# Mutating a minibinder against a YCII-related protein

The starting design is a 77-residue minibinder that rests two helices and their connecting loop against a mostly helical surface of its target, a YCII-related domain-containing protein from Sphingomonadaceae.

Target sequence: MSEPFARPGTTLCIVSLTYGTDLDAIDAAMSDHVDWLRACYVEGRLIASGRKQPRTGGIVIAIGTRAEVEAMVSLDPFVARGLATAEITPFTASMAALPLEDMLAS

Starting binder sequence: MPEIKKKIEDLLNEAISKMMDFIYGSGDSPLTDEQVKKVPELAKEFYRLLDAYRAGGDFEKIIEELKELIKEVDALN

A model of the two together, with the target as the first chain:
């Protein structure tokens, strides 16, 4: 049986954003935050992103070293305006789903 | 004046594009710790200027400060 996964070896980061303000302030900045996400996706640096359950923050799954992703996250208006804090956990993608192989090969 | 607003919008787009290019740059040199620490300061400045523009602030001053921000971003390379 061939392997049901790829072995890219790429550094990825889990970014956990925690809101430090009320949701009205978060909602007011949301379109700027989505514009930042759009730019990161255009650069091919994000696998997925979304809201935590319960709505205490967000998760961003990014391609890059801790330093690259830390710099990228600094441009998030939630972070730059002090509305959220980010915790960044780097890891090596020793295995990944086959549909991600080309995305992670660069 | 539409020309002044377009100039500010062009400078805002230039600033954010250059910061993204710096982070993901065409070269393969790793970012230094000093470079990484500078990005938060530049990001705060960018959003302050964006907010000032949206609030109808002093457009000539905003242009001047955006040009300074772009110089600082260029200096990271």
């Amino acid at each position: 049986m061939s392997e049901p996964f790829a072995r890219p070896g790429t550094t990825l980061c889990i970014v956990s954003l925690t809101y430090g303000t009320d949701l009205d302030a978060i909602d007011a900045a949301m379109s700027d935050h989505v514009d930042w996400l759009r730019a990161c996706y255009v650069e091919g640096r994000l696998i997925a992103s979304g809201r935590k359950q319960p709505r205490t923050g967000g998760i961003v799954i990014a391609i890059g070293t801790r330093a690259e992703v830390e710099a990228m996250v600094s441009l998030d208006p939630f972070v730059a305006r002090g509305l959220a804090t980010a915790e960044i956990t780097p890891f090596t993608a020793s295995m990944a789903a086959l549909p991600l192989e080309d995305m992670l090969a660069s | 004046m539409p020309e002044i607003k377009k100039k500010i919008e062009d400078l805002l787009n230039e600033a954010i594009s250059k910061m993204m290019d710096f982070i993901y740059g065409s070269g393969d040199s790793p970012l230094t710790d000093e470079q990484v620490k500078k990005v938060p300061e530049l990001a705060k400045e960018f959003y302050r200027l964006l907010d000032a523009y949206r609030a109808g602030g002093d457009f000539e001053k905003i242009i001047e400060e955006l040009k300074e921000l772009i110089k600082e971003v260029d200096a990271l390379n």

The binder's I16, M19, M20 and I23 in helix 1, with V39 and A43 in helix 2, gather around target L75. Binder Y47 hydrogen-bonds to that leucine's backbone. Further along helix 2, D51 and R54 form salt bridges with target R81 and D32, respectively.

Every structure here, and every gain, loss or tie in binding, is computed rather than measured. Each variant mutates the best binder so far, called the reference, and is compared with it.

## L50V

Does L50V leave binding intact? No, it is predicted to impair binding. In helix 2, L50 only grazes target D32 and R81, and the shorter valine grazes R81 alone. Contacts elsewhere are both gained and lost, so they offer no clear explanation. Valine's lower preference for helices may contribute. The starting design remains the reference.

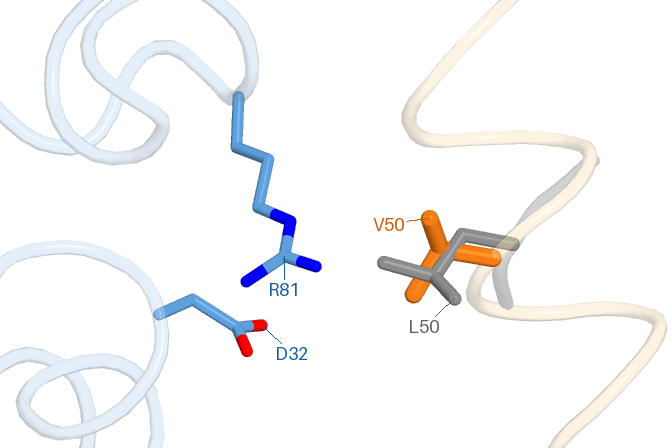
L50V beside target D32 and R81, with the old side chain gray, the new one orange and target residues blue. Dashes in these pictures mark polar contacts in a single prediction; the text follows the consensus of the predictions, so the two can differ.

## Y24F

Would the Y24F variant outcompete the reference for the target? Yes, the prediction is that it would. In helix 1, Y24 lies against target R45 and M72. Phenylalanine keeps both and adds target E68, while binder M20 gains target E43 and M72, though a few other contacts lapse. The site seems to suit an aromatic ring without a hydroxyl, perhaps because a polar group is costly to shield from water. Y24F is carried forward.

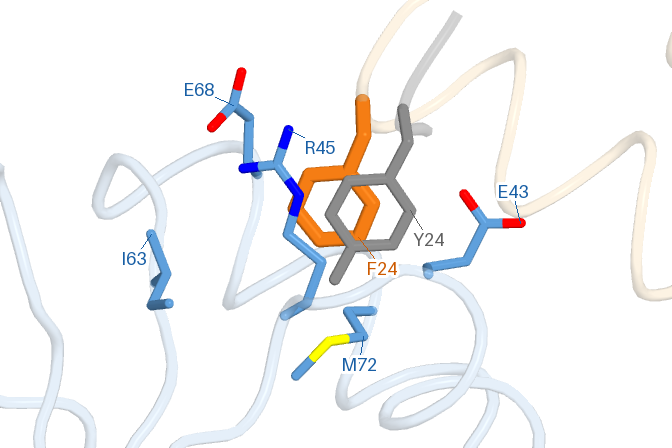
Y24F among target E43, R45, I63, E68 and M72.

## R54E

What's the verdict on R54E? Unfavourable, with weaker predicted binding. R54 in helix 2 forms a salt bridge with target D32, although it also sits near the positive target R81. Glutamate gives up the bridge and puts a negative charge beside that aspartate. Trading attraction for repulsion is the likely cost, and the mutation is dropped.

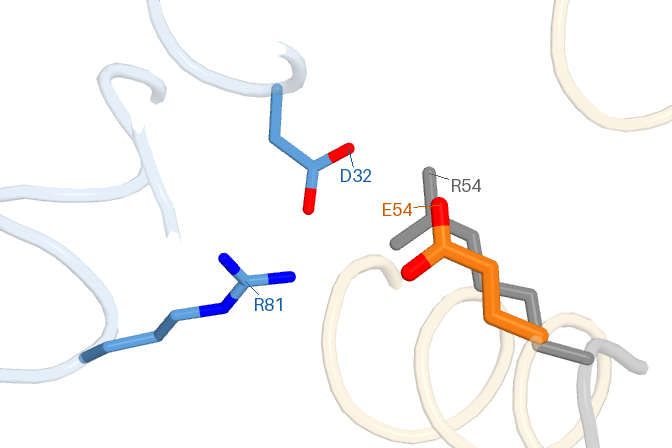
R54E with target D32 and R81.

## F24Q

Which better describes the F24Q variant: a stronger binder than the reference, or a weaker one? A much weaker one, as modelled. Glutamine contacts target E43 and hydrogen-bonds to its backbone, but abandons the ring's contacts with target R45, E68 and M72. Binder M20 and L31 also lose contacts. A new hydrogen bond apparently cannot repay the loss of a broad nonpolar surface, so F24 stays.

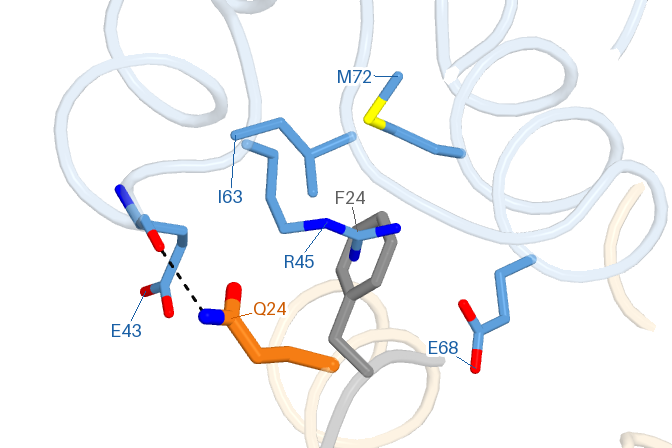
F24Q shown with target E43, R45, I63, E68 and M72.

## Y47Q

Could Y47Q weaken the interaction with the target? Yes, it is expected to weaken it greatly. From helix 2, Y47 hydrogen-bonds to the backbone of target L75 and rests on target P77 and A80. Glutamine retains only the last of these. It can donate a hydrogen bond in principle, but probably lacks the reach and flat surface that tyrosine supplies here. The reference keeps Y47.

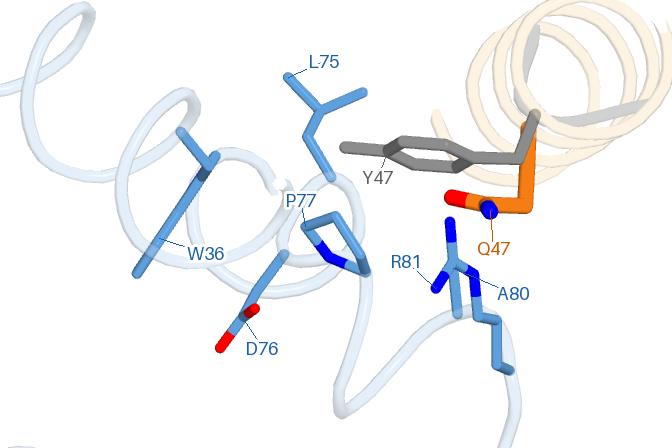
Y47Q near target W36, L75, D76, P77, A80 and R81.

## I23K

Does binding survive I23K intact? No, the computed binding is severely impaired. I23 in helix 1 nestles against target E68, A71 and L75, whereas lysine finds no lasting partner, not even the oppositely charged glutamate. This largely nonpolar patch seems a poor home for a charged group that needs water around it. The variant is set aside.

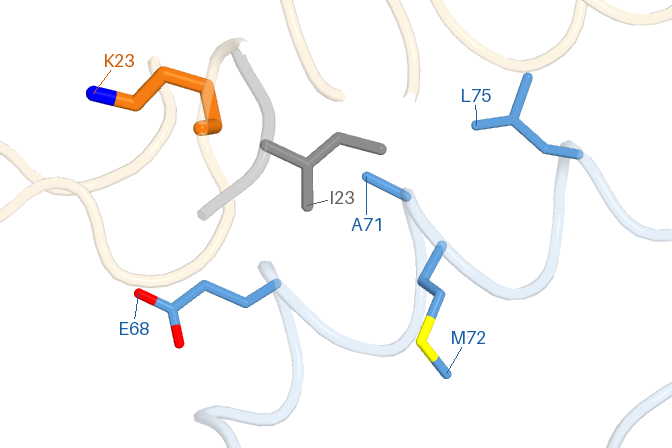
I23K facing target E68, A71, M72 and L75.

## V36K

Would the V36K variant beat the reference to the target? No, it is predicted to lose by a wide margin. V36 in helix 2 sits against target A67 and E70. Lysine merely brushes the alanine and forms no salt bridge with the glutamate, while binder M20 and L31 lose contacts. A compact nonpolar side chain probably helps seat this end of the helix. V36 is retained.

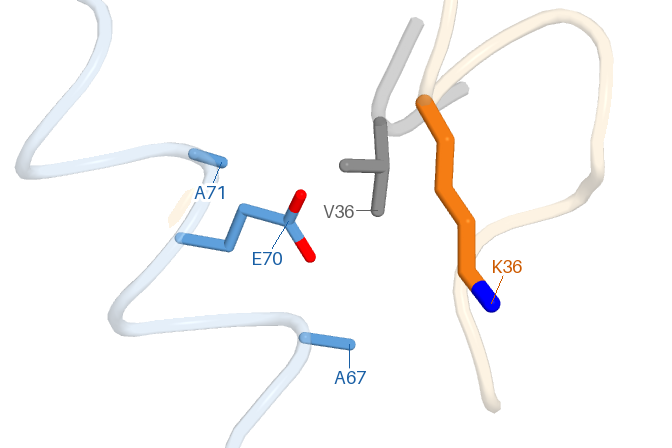
V36K next to target A67, E70 and A71.

## D51Y

What's the verdict on D51Y? Strongly unfavourable, with far weaker modelled binding. D51 in helix 2 forms a salt bridge with target R81. With tyrosine there, the modelling settles on no reliable arrangement, so new contacts cannot be described. Loss of the charge pair and added bulk are both plausible causes. The reference is unchanged.

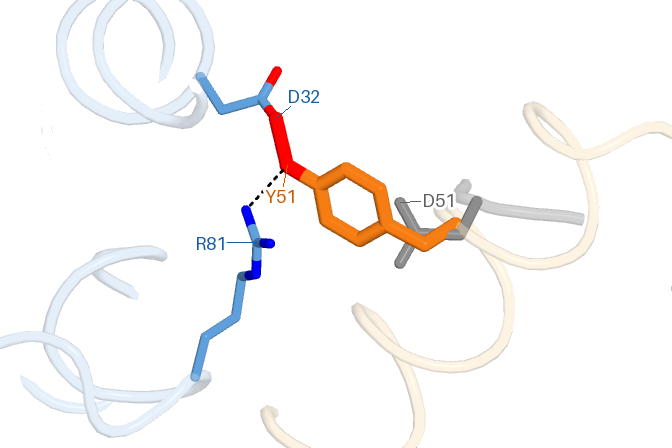
D51Y with target D32 and R81.

## I16A, V39Y and Y47F

Is the variant combining I16A, V39Y and Y47F a stronger binder than the reference, or a weaker one? A far weaker one, by prediction. In helix 1, A16 loses isoleucine's faint contact with target A39. In helix 2, V39 fits against target A71, S74 and L75, but the bulky Y39 only skims the serine. F47 lies on target P77, A80 and R81, yet has no hydroxyl to bond to the backbone of target L75. Any of these changes could matter, and their effects cannot be separated. None is kept.

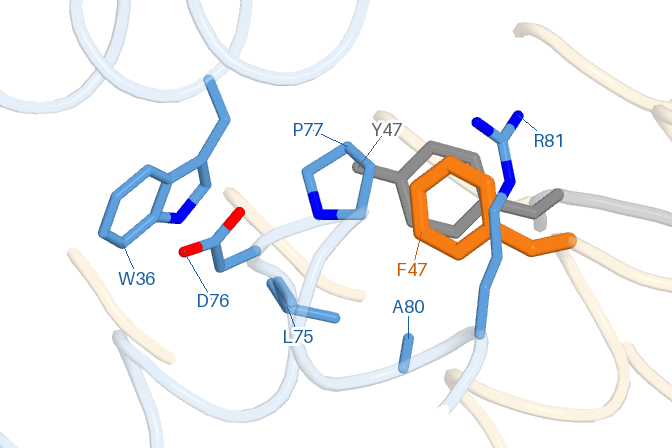
Y47F among target W36, L75, D76, P77, A80 and R81.

## P40A

Could P40A weaken the interaction? Unlikely; it is predicted to strengthen it. P40 in helix 2 presses against target S74, which alanine hardly reaches. Meanwhile, binder V36 gains target A71 and binder K44 regains target A80. Proline lacks the backbone NH used in helical hydrogen bonding, so alanine may let the helix settle better against the target. P40A joins Y24F in the reference.

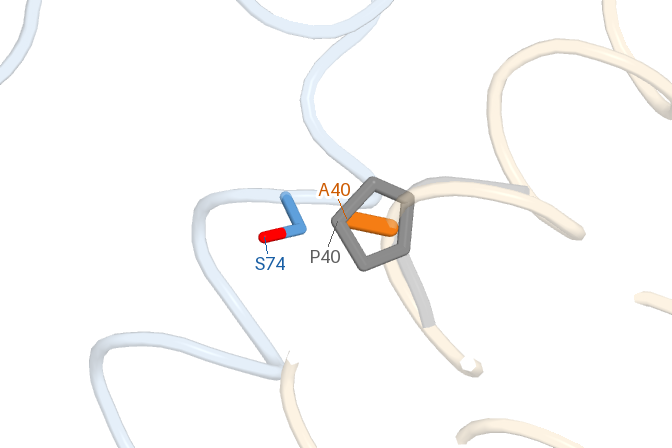
P40A beside target S74.

## L31I

Does L31I leave binding intact? Yes, predicted binding is essentially untouched. This loop residue leans on target A67 and E68 whether it is leucine or isoleucine. The two are equal in size and similarly nonpolar, and the site appears indifferent to where they branch. The reference keeps L31.

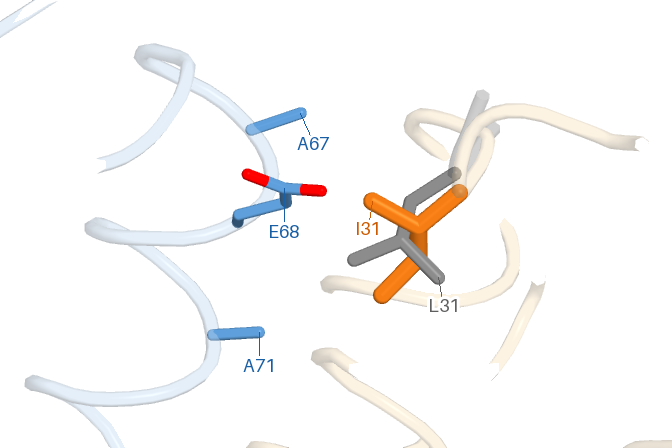
L31I near target A67, E68 and A71.

## R54L

Would the R54L variant outcompete the reference? No, it would be expected to lose. Leucine removes arginine's like-charge approach to target R81, but also its salt bridge with target D32, and makes no stable contact of its own. Since neutral leucine and negative glutamate both fall short, the positive charge itself seems useful. R54L is not adopted.

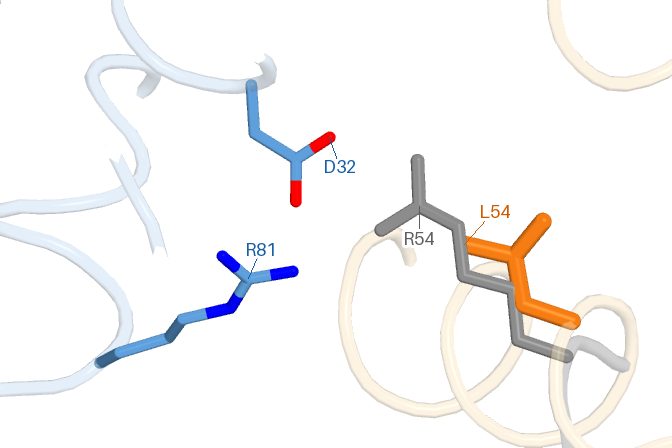
R54L with target D32 and R81.

## Y47Q with P40A present

What's the verdict on Y47Q now that the reference carries P40A? Again very unfavourable, with much weaker computed binding. This time glutamine keeps tyrosine's contacts with target P77, A80 and R81, but the hydrogen bond to the backbone of target L75 still disappears. Binder I23 and V39 also lose touch with that leucine. Both Y47Q variants thus suggest that the hold on target L75 matters, and Y47 stays.

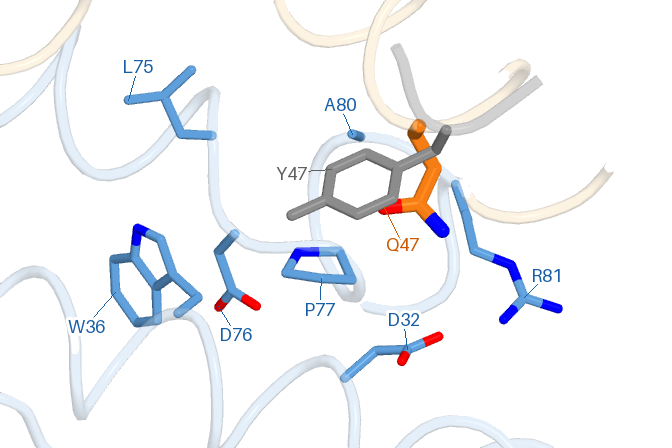
Y47Q among target D32, W36, L75, D76, P77, A80 and R81.

## V39I

Which better describes the V39I variant: stronger than the reference, or weaker? Neither; it is modelled to bind equivalently. Isoleucine reaches from helix 2 to target A71 and L75 just as valine does, while binder M20 loses target A39 and C40. There seems to be room for an extra carbon but no net reward for it, so V39 remains.

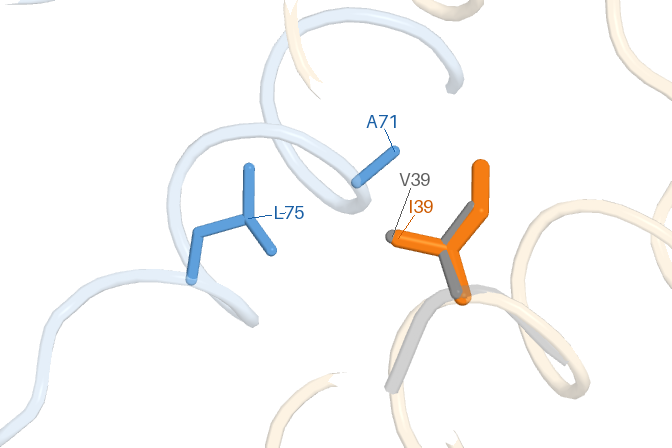
V39I facing target A71 and L75.

## K44Y

Could K44Y weaken the interaction with the target? Yes, and the predicted loss is large. K44 in helix 2 lies against target A80, which tyrosine only grazes. Lysine's flexible stem may fit where a rigid ring cannot, but this small change in contact does not explain so large an effect. The mutation is discarded.

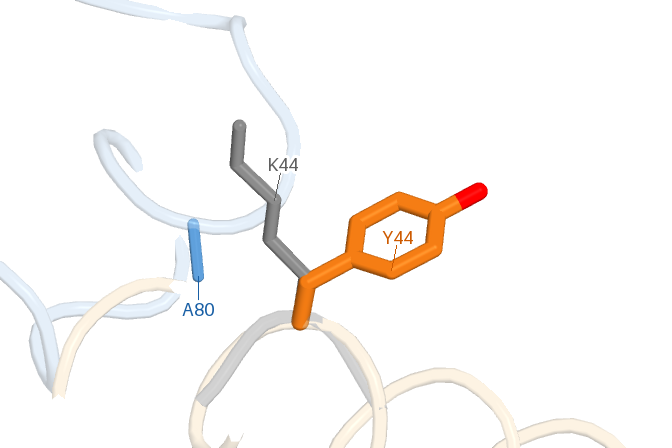
K44Y beside target A80.

## I16L, I23L and F24Y

Do I16L, I23L and F24Y together leave binding intact? No, they are predicted to impair it badly. All lie in helix 1. L16 loses a marginal contact with target L75, and L23 keeps target A71 and L75 but drops E68. Y24 holds target R45 while exchanging target E68 and M72 for E43. Binder M20 also loses much of its packing. F24Y reverses an earlier gain and probably contributes, but its share is unknown. The reference stands.

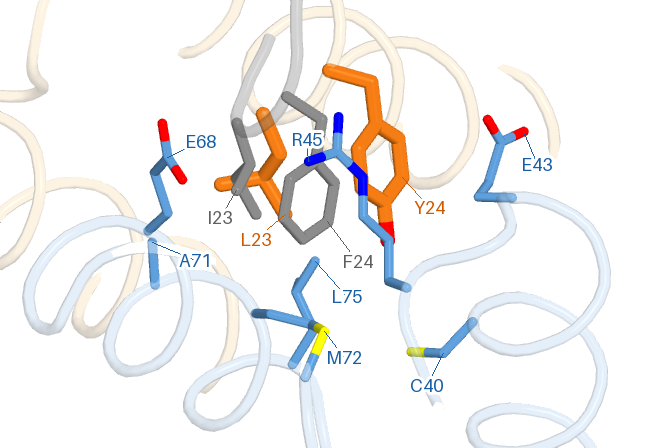
F24Y and I23L with target C40, E43, R45, E68, A71, M72 and L75.

## I16M, M19F and R54K

Would a variant with I16M, M19F and R54K outcompete the reference? Yes, as modelled it would. In helix 1, I16 scarcely meets target L75, whereas M16 rests on both target A39 and L75. F19 preserves methionine's contact with that leucine, which gains binder Y47 as a packing partner but loses binder M20 and I23. In helix 2, K54 keeps the salt bridge with target D32 without arginine's close approach to target R81. Better packing and less repulsion could both help, though no mutation is tested alone. All three enter the reference.

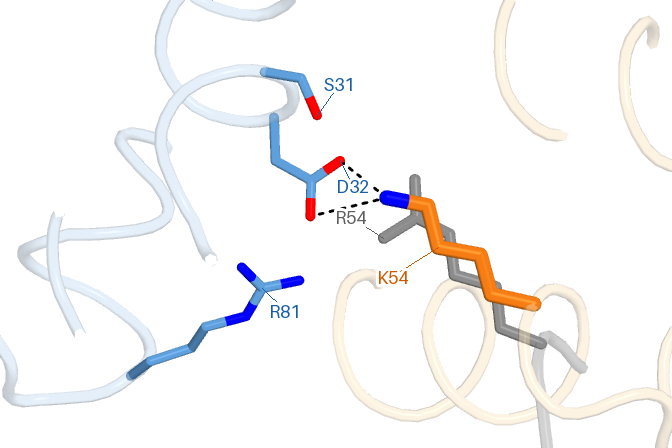
R54K near target S31, D32 and R81.

## D51P

What's the verdict on D51P? Highly unfavourable, with far weaker binding predicted. D51 pairs with target R81 despite lying near the like-charged target D32, while proline makes no persistent contact. Proline may also distort helix 2, but the similar outcome with tyrosine points to the lost salt bridge as a shared cause. D51 is kept.

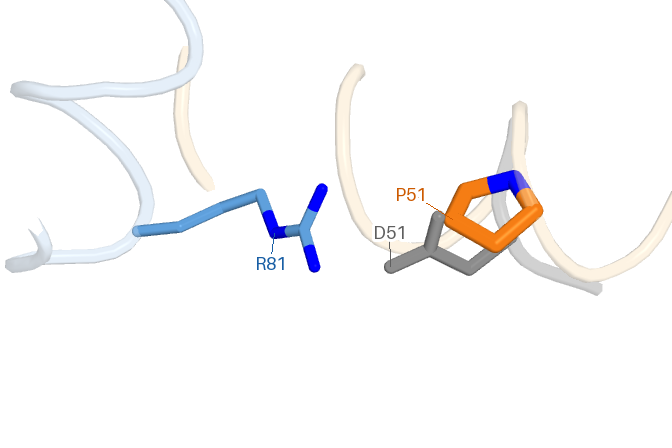
D51P beside target R81.

## The design with I16M, M19F, Y24F, P40A and R54K

The best design overall carries these five mutations. It is predicted to bind far better than the starting design, and its interface is modelled with confidence.

Final binder sequence: MPEIKKKIEDLLNEAMSKFMDFIFGSGDSPLTDEQVKKVAELAKEFYRLLDAYKAGGDFEKIIEELKELIKEVDALN

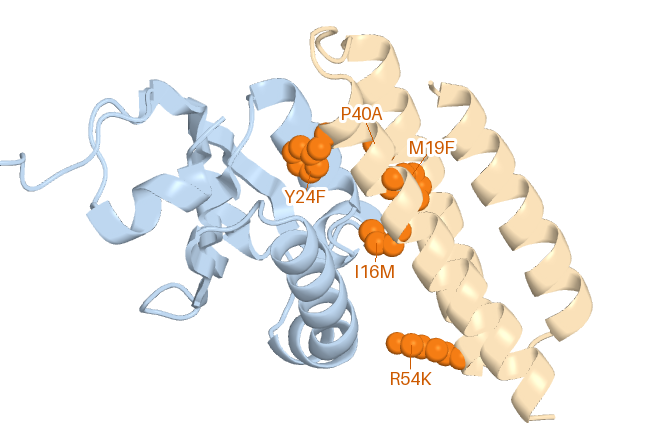
The whole final complex, with the target pale blue, the binder pale orange and side chains that differ from the start as orange spheres.

## What this target wants from a binder

The predictions favour nonpolar coverage of target A71, M72, L75 and their neighbours. The binder supplies it through M16, F19, M20, I23 and F24 in helix 1, and V36, V39 and A43 in helix 2. At binder position 24, phenylalanine does better than tyrosine and much better than glutamine. Isoleucine is tolerated at positions 31 and 39, and alanine is preferred to proline at 40.

They also favour a few well-placed polar groups on the binder: a tyrosine at 47 whose hydroxyl reaches the backbone of target L75, an aspartate at 51 facing target R81, and a positive side chain at 54 facing target D32.

The binder changes they disfavour are lysine at 23 or 36, glutamine in place of the rings at 24 or 47, and anything that removes either salt bridge. Tyrosine at 44 and valine at 50 are also best avoided, although the contacts say less about why.